Side-chain changes in a nanobody against the ATP synthase delta subunit

A lone phenylalanine is the only aromatic residue at this site on the ATP synthase F1 delta subunit from Gammaproteobacteria, a largely helical surface that mixes aliphatic, polar and charged side chains. All structures and binding outcomes described here are computed, not measured.

Target sequence: VENQSVEKWQNMLAFTSEVTRNEQVGELLSGSIAPDRLAKTYISVCGDEIDEHVQNLIRIMAENGRLSTLPEVLAQFIQLRDTLE

Starting nanobody, numbered sequentially rather than by an antibody scheme: QVQLVESGGGLVQAGGSLRLSCAASGFISSHAIMHWYRQAPGKEREWVAAIVTGIGDTHYADSVKGRFTISRDNAKNTVYLQMNSLKPEDTAVYYCNVVTKDRGRRLVNYWGQGTQVTVSS

Here is the predicted structure of the unmutated complex.
Amino acid sequence: VENQSVEKWQNMLAFTSEVTRNEQVGELLSGSIAPDRLAKTYISVCGDEIDEHVQNLIRIMAENGRLSTLPEVLAQFIQLRDTLE
Amino acid sequence: QVQLVESGGGLVQAGGSLRLSCAASGFISSHAIMHWYRQAPGKEREWVAAIVTGIGDTHYADSVKGRFTISRDNAKNTVYLQMNSLKPEDTAVYYCNVVTKDRGRRLVNYWGQGTQVTVSS
């Protein structure tokens, strides 16, 4: 369970980084699209590769205009979690 | 391996209409983004429109908003670009792009070969 949880988070981070670094996804992030539609799009592209916690984080990041920094935030969060364990 | 086949390009007079098609063959995740891009001679490639296949949301560049409509065939991985009120400035090679995940948890891009659209004055 612990190994599966850590591996799950690592996989979510890797895929989220790939999505955010994609230039074609970036066209949508740089547009004048409303935050809630950006969040829906990002969550849709990620599909079942992310869980509800990451989905909620994406919504919050979109509302604050920080969606493009999401992979870095997730990486830092996971590093801090692993350090405290 | 996904192949994208564009069709529907051609010569049209200003004010006219064309409908481009992009048929995707092979595996595409139900969570993909399909794009149209265009490139005029001597210019950089320009994003035109996108549709998010999982939720159906559409997005457009300001230069085409209100004139172009991107849509998707519910039964197939086929995307259309309805181009109305065409202007000579719309003359370009139009490219289809699909951003989708593969089985290896990787995000991949597929590009078509392009279809020529020429709008005469």
């Amino acid at each position: 369970v612990e190994n599966q949880s850590v591996e799950k988070w690592q996989n979510m981070l890797a895929f989220t980084s790939e999505v955010t670094r994609n230039e074609q996804v970036g066209e949508l992030l740089s547009g004048s699209i409303a935050p809630d539609r950006l969040a829906k799009t990002y969550i849709s592209v990620c599909g079942d590769e992310i869980d509800e916690h990451v989905q909620n984080l994406i919504r919050i990041m979109a509302e604050n205009g920080r969606l493009s920094t999401l992979p870095e935030v997730l990486a830092q969060f996971i590093q801090l979690r692993d350090t405290l364990e | 391996q996904v192949q994208l086949v564009e069709s529907g390009g051609g010569l049209v007079q200003a004010g006219g209409s064309l409908r481009l098609s992009c048929a995707a063959s092979g595996f595409i995740s139900s969570h993909a983004i399909m794009h149209w891009y265009r490139q005029a001679p001597g210019k950089e490639r320009e994003w035109v429109a996108a549709i998010v296949t999982g939720i159906g949301d559409t997005h457009y560049a300001d230069s085409v908003k209100g004139r172009f409509t991107i849509s998707r065939d519910n039964a197939k991985n086929t995307v259309y670009l309805q181009m109305n009120s065409l202007k000579p400035e719309d003359t370009a090679v139009y490219y289809c792009n699909v951003v989708t995940k593969d089985r290896g948890r990787r995000l991949v891009n597929y590009w078509g070969q392009g279809t020529q659209v020429t709008v005469s004055s």

The starting nanobody is the current lead until a mutant displaces it. The first mutant is A50->L + D57->P + T58->S + V99->F. Binder D57 forms a salt bridge with target R37 and V99 rests against target Q24, while A50 and T58 graze target L28 and R37. Predicted affinity is lower. No reliable pose emerges, but proline cannot keep the salt bridge, and phenylalanine may crowd Q24.

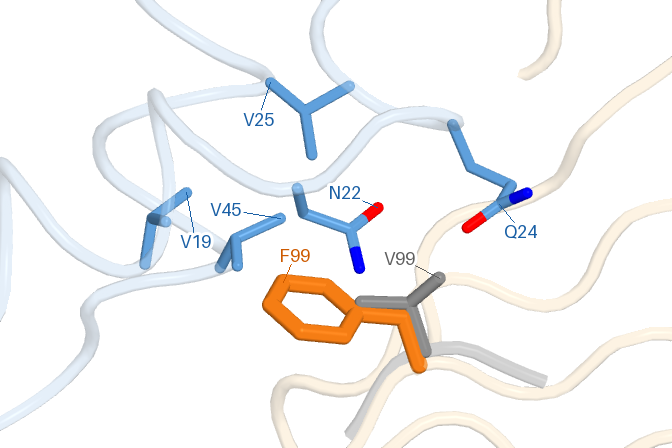
V99->F near target N22 and Q24, with the old side chain gray, the new one orange and target residues blue. Only one of the repeated predictions is pictured each time, with dashes for its possible hydrogen bonds; the discussion ignores those that don't recur across predictions.

Next comes H31->F + G54->S + D57->N + N97->D. Besides the D57 bridge, this involves H31, which hydrogen-bonds to the target S44 backbone and touches V45 and G47. G54 and N97 brush target S44 and Q24. Predicted affinity falls sharply. The pose is uncertain, though losing both a hydrogen-bonding ring and a paired charge could be responsible.

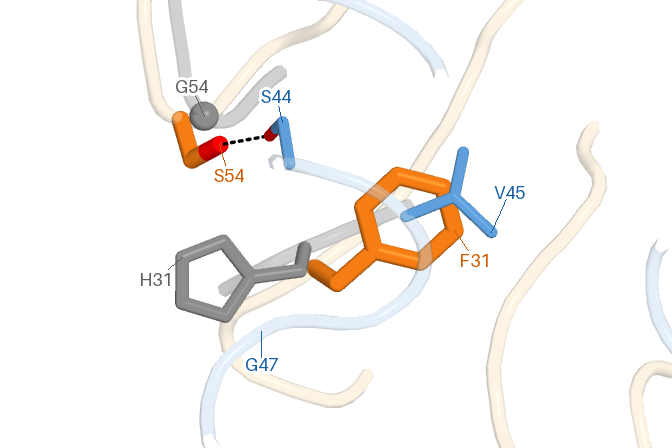
H31->F + G54->S beside target S44, V45 and G47.

In V52->F + I55->Q + H59->Q + N97->Y, the original residues meet target T41, K40, the L28/I33 patch and, faintly, Q24, respectively. The result is much lower predicted affinity. Without a dependable pose, one can only suspect that the new aromatic rings are too bulky.

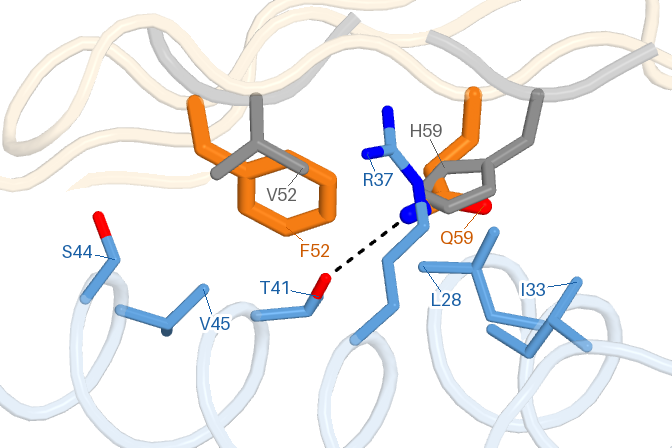
H59->Q + V52->F near target L28, I33 and T41.

K101->Y alters a CDR3 lysine that lies against target F15 and pairs with D48 and E49. Predicted affinity drops. The tyrosine cannot be placed reliably, but lysine plausibly suits this spot by offering a hydrocarbon stem to the ring and a positive tip to the acids.

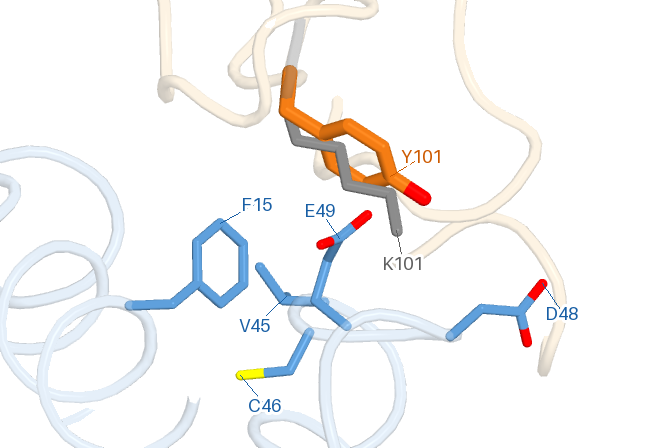
K101->Y beside target F15, D48 and E49.

V52->L + K101->L + G104->R + N109->D changes that lysine and the valine on target T41. G104 has no stable partner, and N109 skims target N22 and Q24. This mutant has far lower predicted affinity and no settled pose. Loss of the lysine's salt bridges probably contributes.

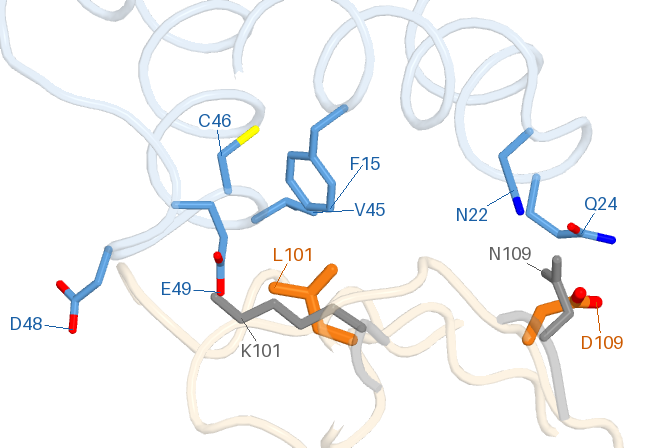
K101->L + N109->D with target F15, N22, Q24, D48 and E49.

T58->M + L107->I replaces the threonine near target R37 and a leucine nestled among target F15, E18, V19 and N22. Predicted affinity is essentially unchanged, so neither change is kept. M58 finds no lasting contact, while I107 retains most of the packing and makes a backbone hydrogen bond to E18, suggesting that a similar aliphatic shape can serve.

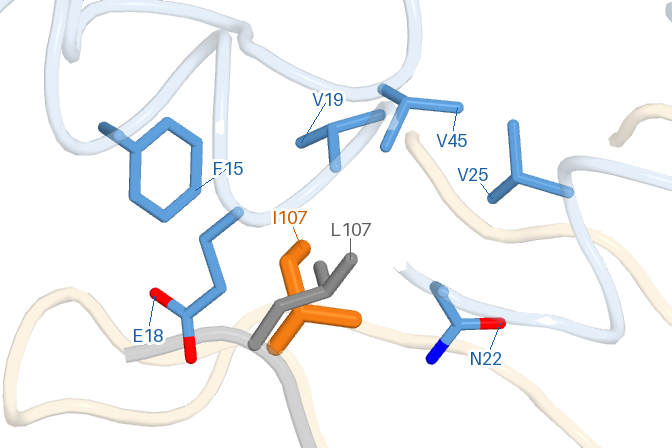
L107->I among target F15, E18, V19 and N22.

H31->K + K101->R + R105->Q + N109->R alters both binder residues that pair with target E49, along with H31 on target S44 and N109 near N22. Predicted affinity is much lower, and the binding geometry is unresolved. The mutant gains positive charge overall, so placement of charge probably matters more than the amount.

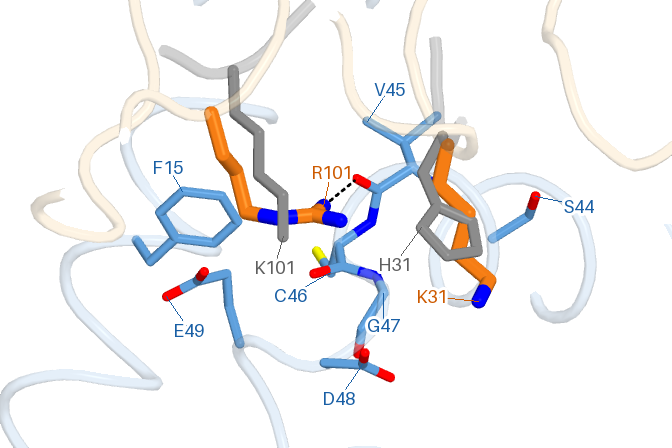
K101->R + H31->K near target S44, D48 and E49.

G54->P + V99->T + K101->R + L107->Y changes the glycine near target S44, the valine on Q24 and both residues touching F15. Predicted affinity comes out far lower. No trustworthy pose shows why, although larger side chains may fit poorly around F15.

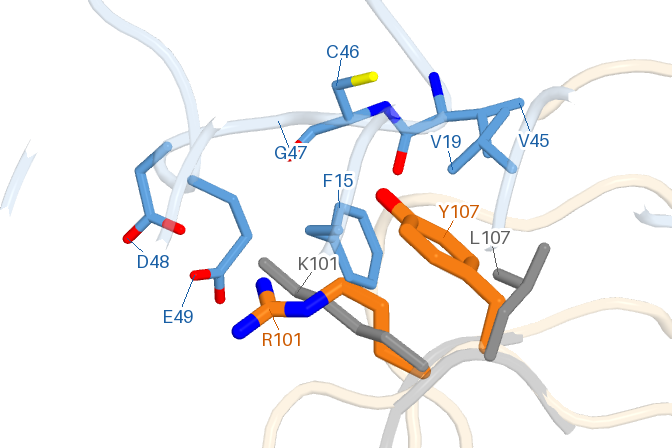
L107->Y + K101->R laid onto the current lead's pose, near target F15, V19 and E49.

K101->Q + L107->Y changes only the two residues on target F15. There is a large drop in predicted affinity, with no clear pose. Lost charge, added bulk or both could account for it.

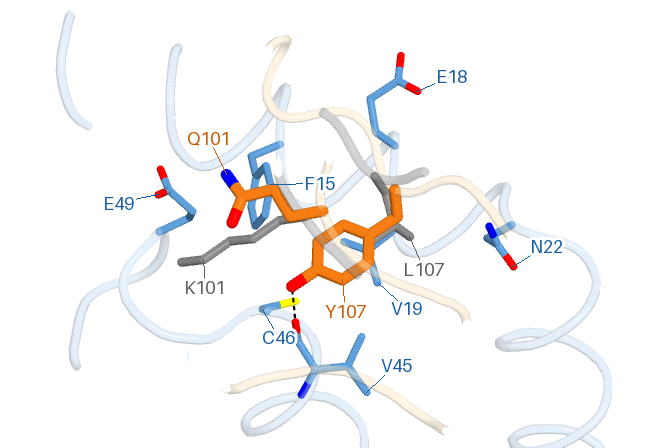
L107->Y + K101->Q around target F15, E18 and E49.

In A32->P + V52->L + G54->H + G104->R, V52 touches target T41, G54 grazes S44, and the others have no regular partner. Predicted affinity stays about level, and the starting design remains the current lead. L52 also reaches target L28, H31 loses its bond to S44, and binder Y37 switches its hydrogen bond from target E27 to Q24. Gains and losses may cancel.

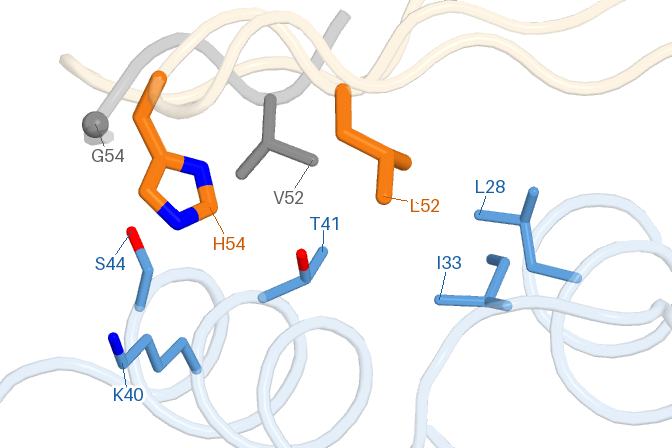
V52->L + G54->H near target L28, T41 and S44.

A32->G + I55->E + T58->N + N109->T follows. A32 has no stable contact, I55 leans on target K40, and T58 and N109 lightly touch target R37 and N22/Q24. Predicted affinity is higher, and all four changes enter the current lead. E55 and N58 make backbone hydrogen bonds to target S44 and R37, and T109 bonds to N22, although H31 loses its bond to S44. The new polar contacts may seat the loops better, but no single change can take the credit.

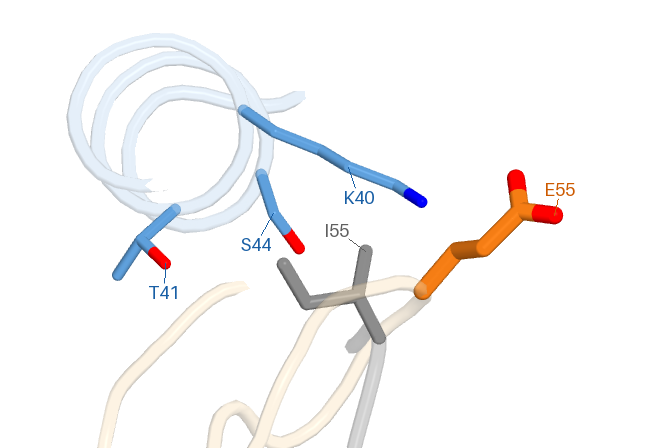
I55->E beside target K40, T41 and S44.

T53->R changes a CDR2 residue with no persistent target contact. Predicted affinity rises, and R53 is carried forward. The arginine finds no partner either, so the contacts do not explain the gain.

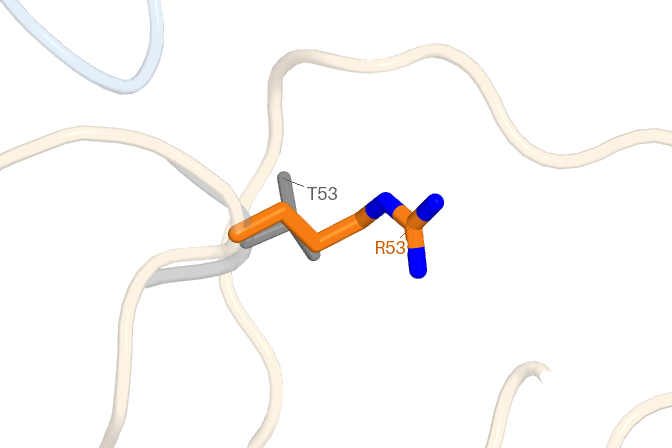
T53->R, with no target residue close enough to draw.

I33->L + N97->F replaces binder residues that now sit against target V45 and Q24. Predicted affinity is far below that of the current lead. The pose is unreliable, but the result echoes the mutant containing N97->Y and may reflect too little room for a ring.

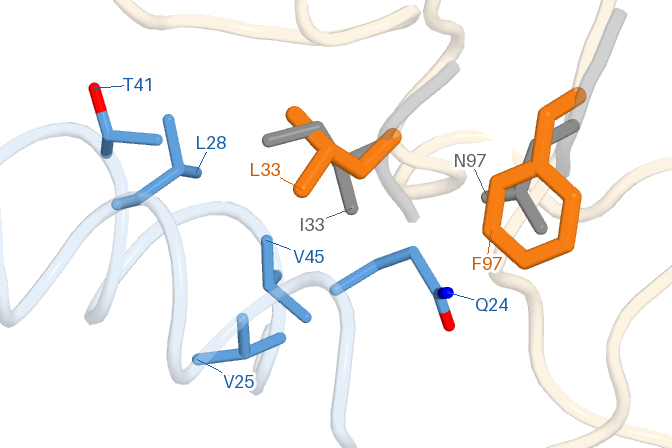
Binder I33->L + N97->F near target Q24, L28 and V45.

In I33->V + E55->D + R106->L + L107->I, binder I33 touches target V45, E55 bonds to S44, R106 brushes E18, and L107 lies by F15 with a backbone bond to E18. Predicted affinity falls steeply. V33 and D55 keep their predecessors' contacts, but L106 disengages, the bond to E18 disappears, and K101 loses its bridge to target D48. Small shifts in CDR3 may add up, even though L107->I was tolerated earlier.

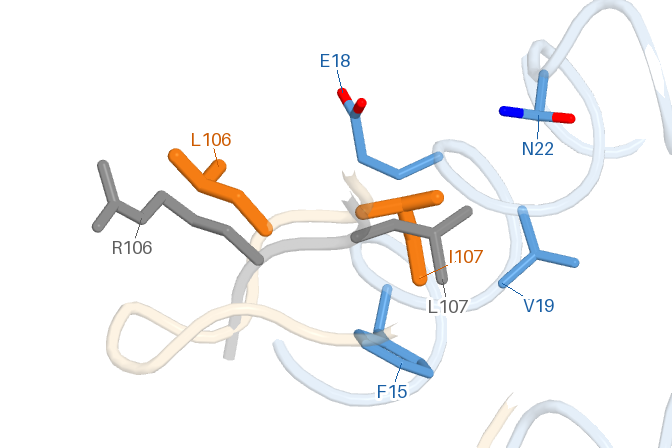
L107->I + R106->L beside target F15, E18, V19 and N22.

S29->D + G104->R changes two binder positions without lasting target contacts. This mutant shows higher predicted affinity and becomes the current lead. Neither new residue engages the target steadily, so effects on loop shape or long-range electrostatics are only guesses.

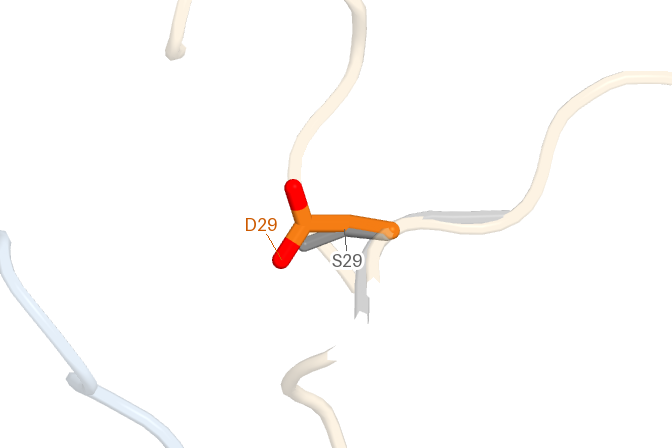
S29->D, with no target residue within drawing range.

G32->S + G54->H + E55->I + T109->S replaces two glycines that skim target S44, the glutamate bonded to it and the threonine bonded to N22. Much lower predicted affinity results. H54 bonds to S44 and S109 to both N22 and Q24, but I55 trades its bond for packing against K40, and D57 loses its bridge to target R37. The added hydrogen bonds apparently cannot compensate.

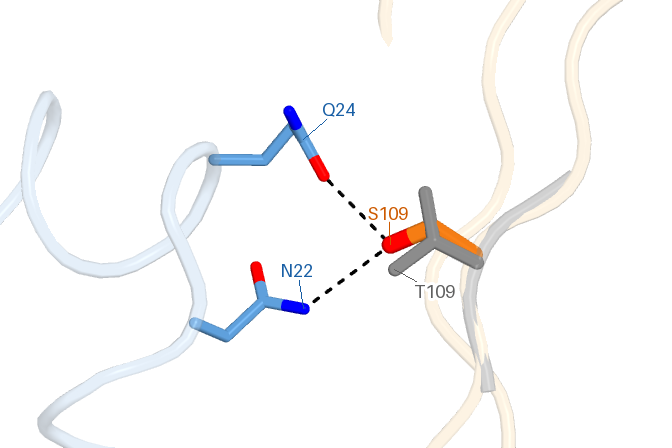
T109->S beside target N22 and Q24.

E55->L changes only the glutamate with the backbone bond to target S44. Predicted affinity is far lower. Leucine lies against target K40 and S44, but the bond is gone, as is binder V52's contact with S44. Glutamate may support a better loop position, perhaps helped by the nearby positive K40.

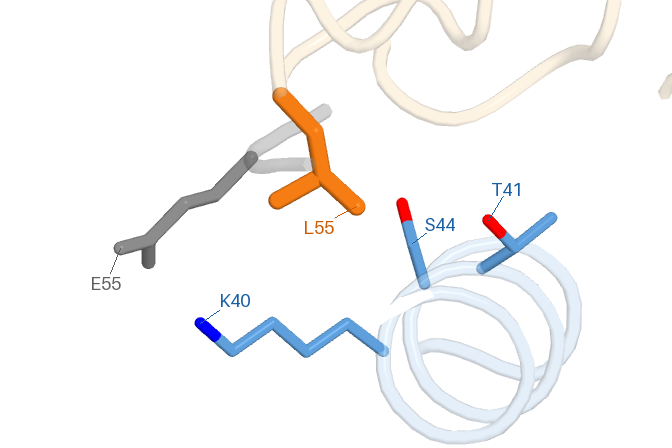
E55->L near target K40, T41 and S44.

G32->K + R105->G alters the glycine grazing target S44 and V45 and the arginine paired with E49. Predicted affinity drops a long way, with no convincing pose. Glycine cannot form the salt bridge, and lysine may be too large for position 32.

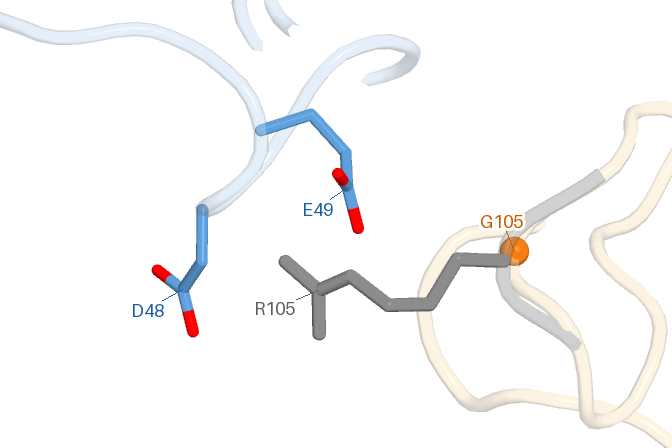
R105->G beside target D48 and E49.

The best design overall carries S29->D + A32->G + T53->R + I55->E + T58->N + G104->R + N109->T, and its predicted affinity is far higher than the starting nanobody's, with a confidently modelled interface.

Final sequence: QVQLVESGGGLVQAGGSLRLSCAASGFIDSHGIMHWYRQAPGKEREWVAAIVRGEGDNHYADSVKGRFTISRDNAKNTVYLQMNSLKPEDTAVYYCNVVTKDRRRRLVTYWGQGTQVTVSS

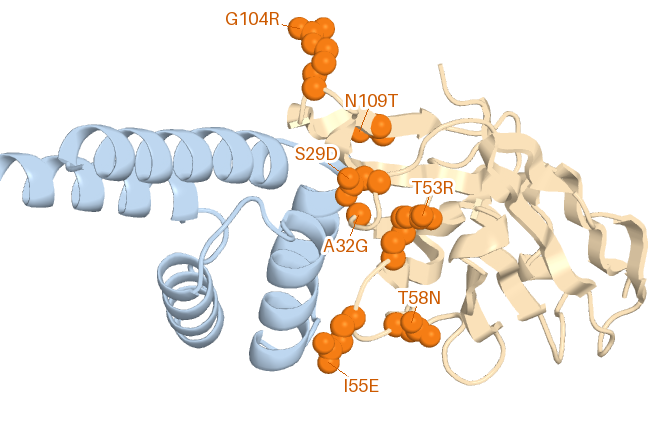
The whole final complex, with the target pale blue, the binder pale orange and changed side chains as orange spheres.

Against this target, the predictions favor a CDR3 that covers F15 and answers the surrounding acids: lysine at binder position 101 for target D48 and E49, arginines at 105 and 106 for E49 and E18, and leucine at 107. In CDR2 they favor glutamate at 55 near target S44 and aspartate at 57 opposite R37. Binder N58 and T109 add hydrogen bonds, while H35, Y37, W47 and W111 cover the target helix bearing Q24 and L28. R53 and the D29/R104 pair are also favored, despite lacking steady contacts.

The predictions disfavor replacing K101 or making position 55 hydrophobic, each supported by a single-change mutant. With less certainty, because the changes came in groups, they also argue against removing the charge of D57 or R105 and against aromatic rings at 97, 99 or 107.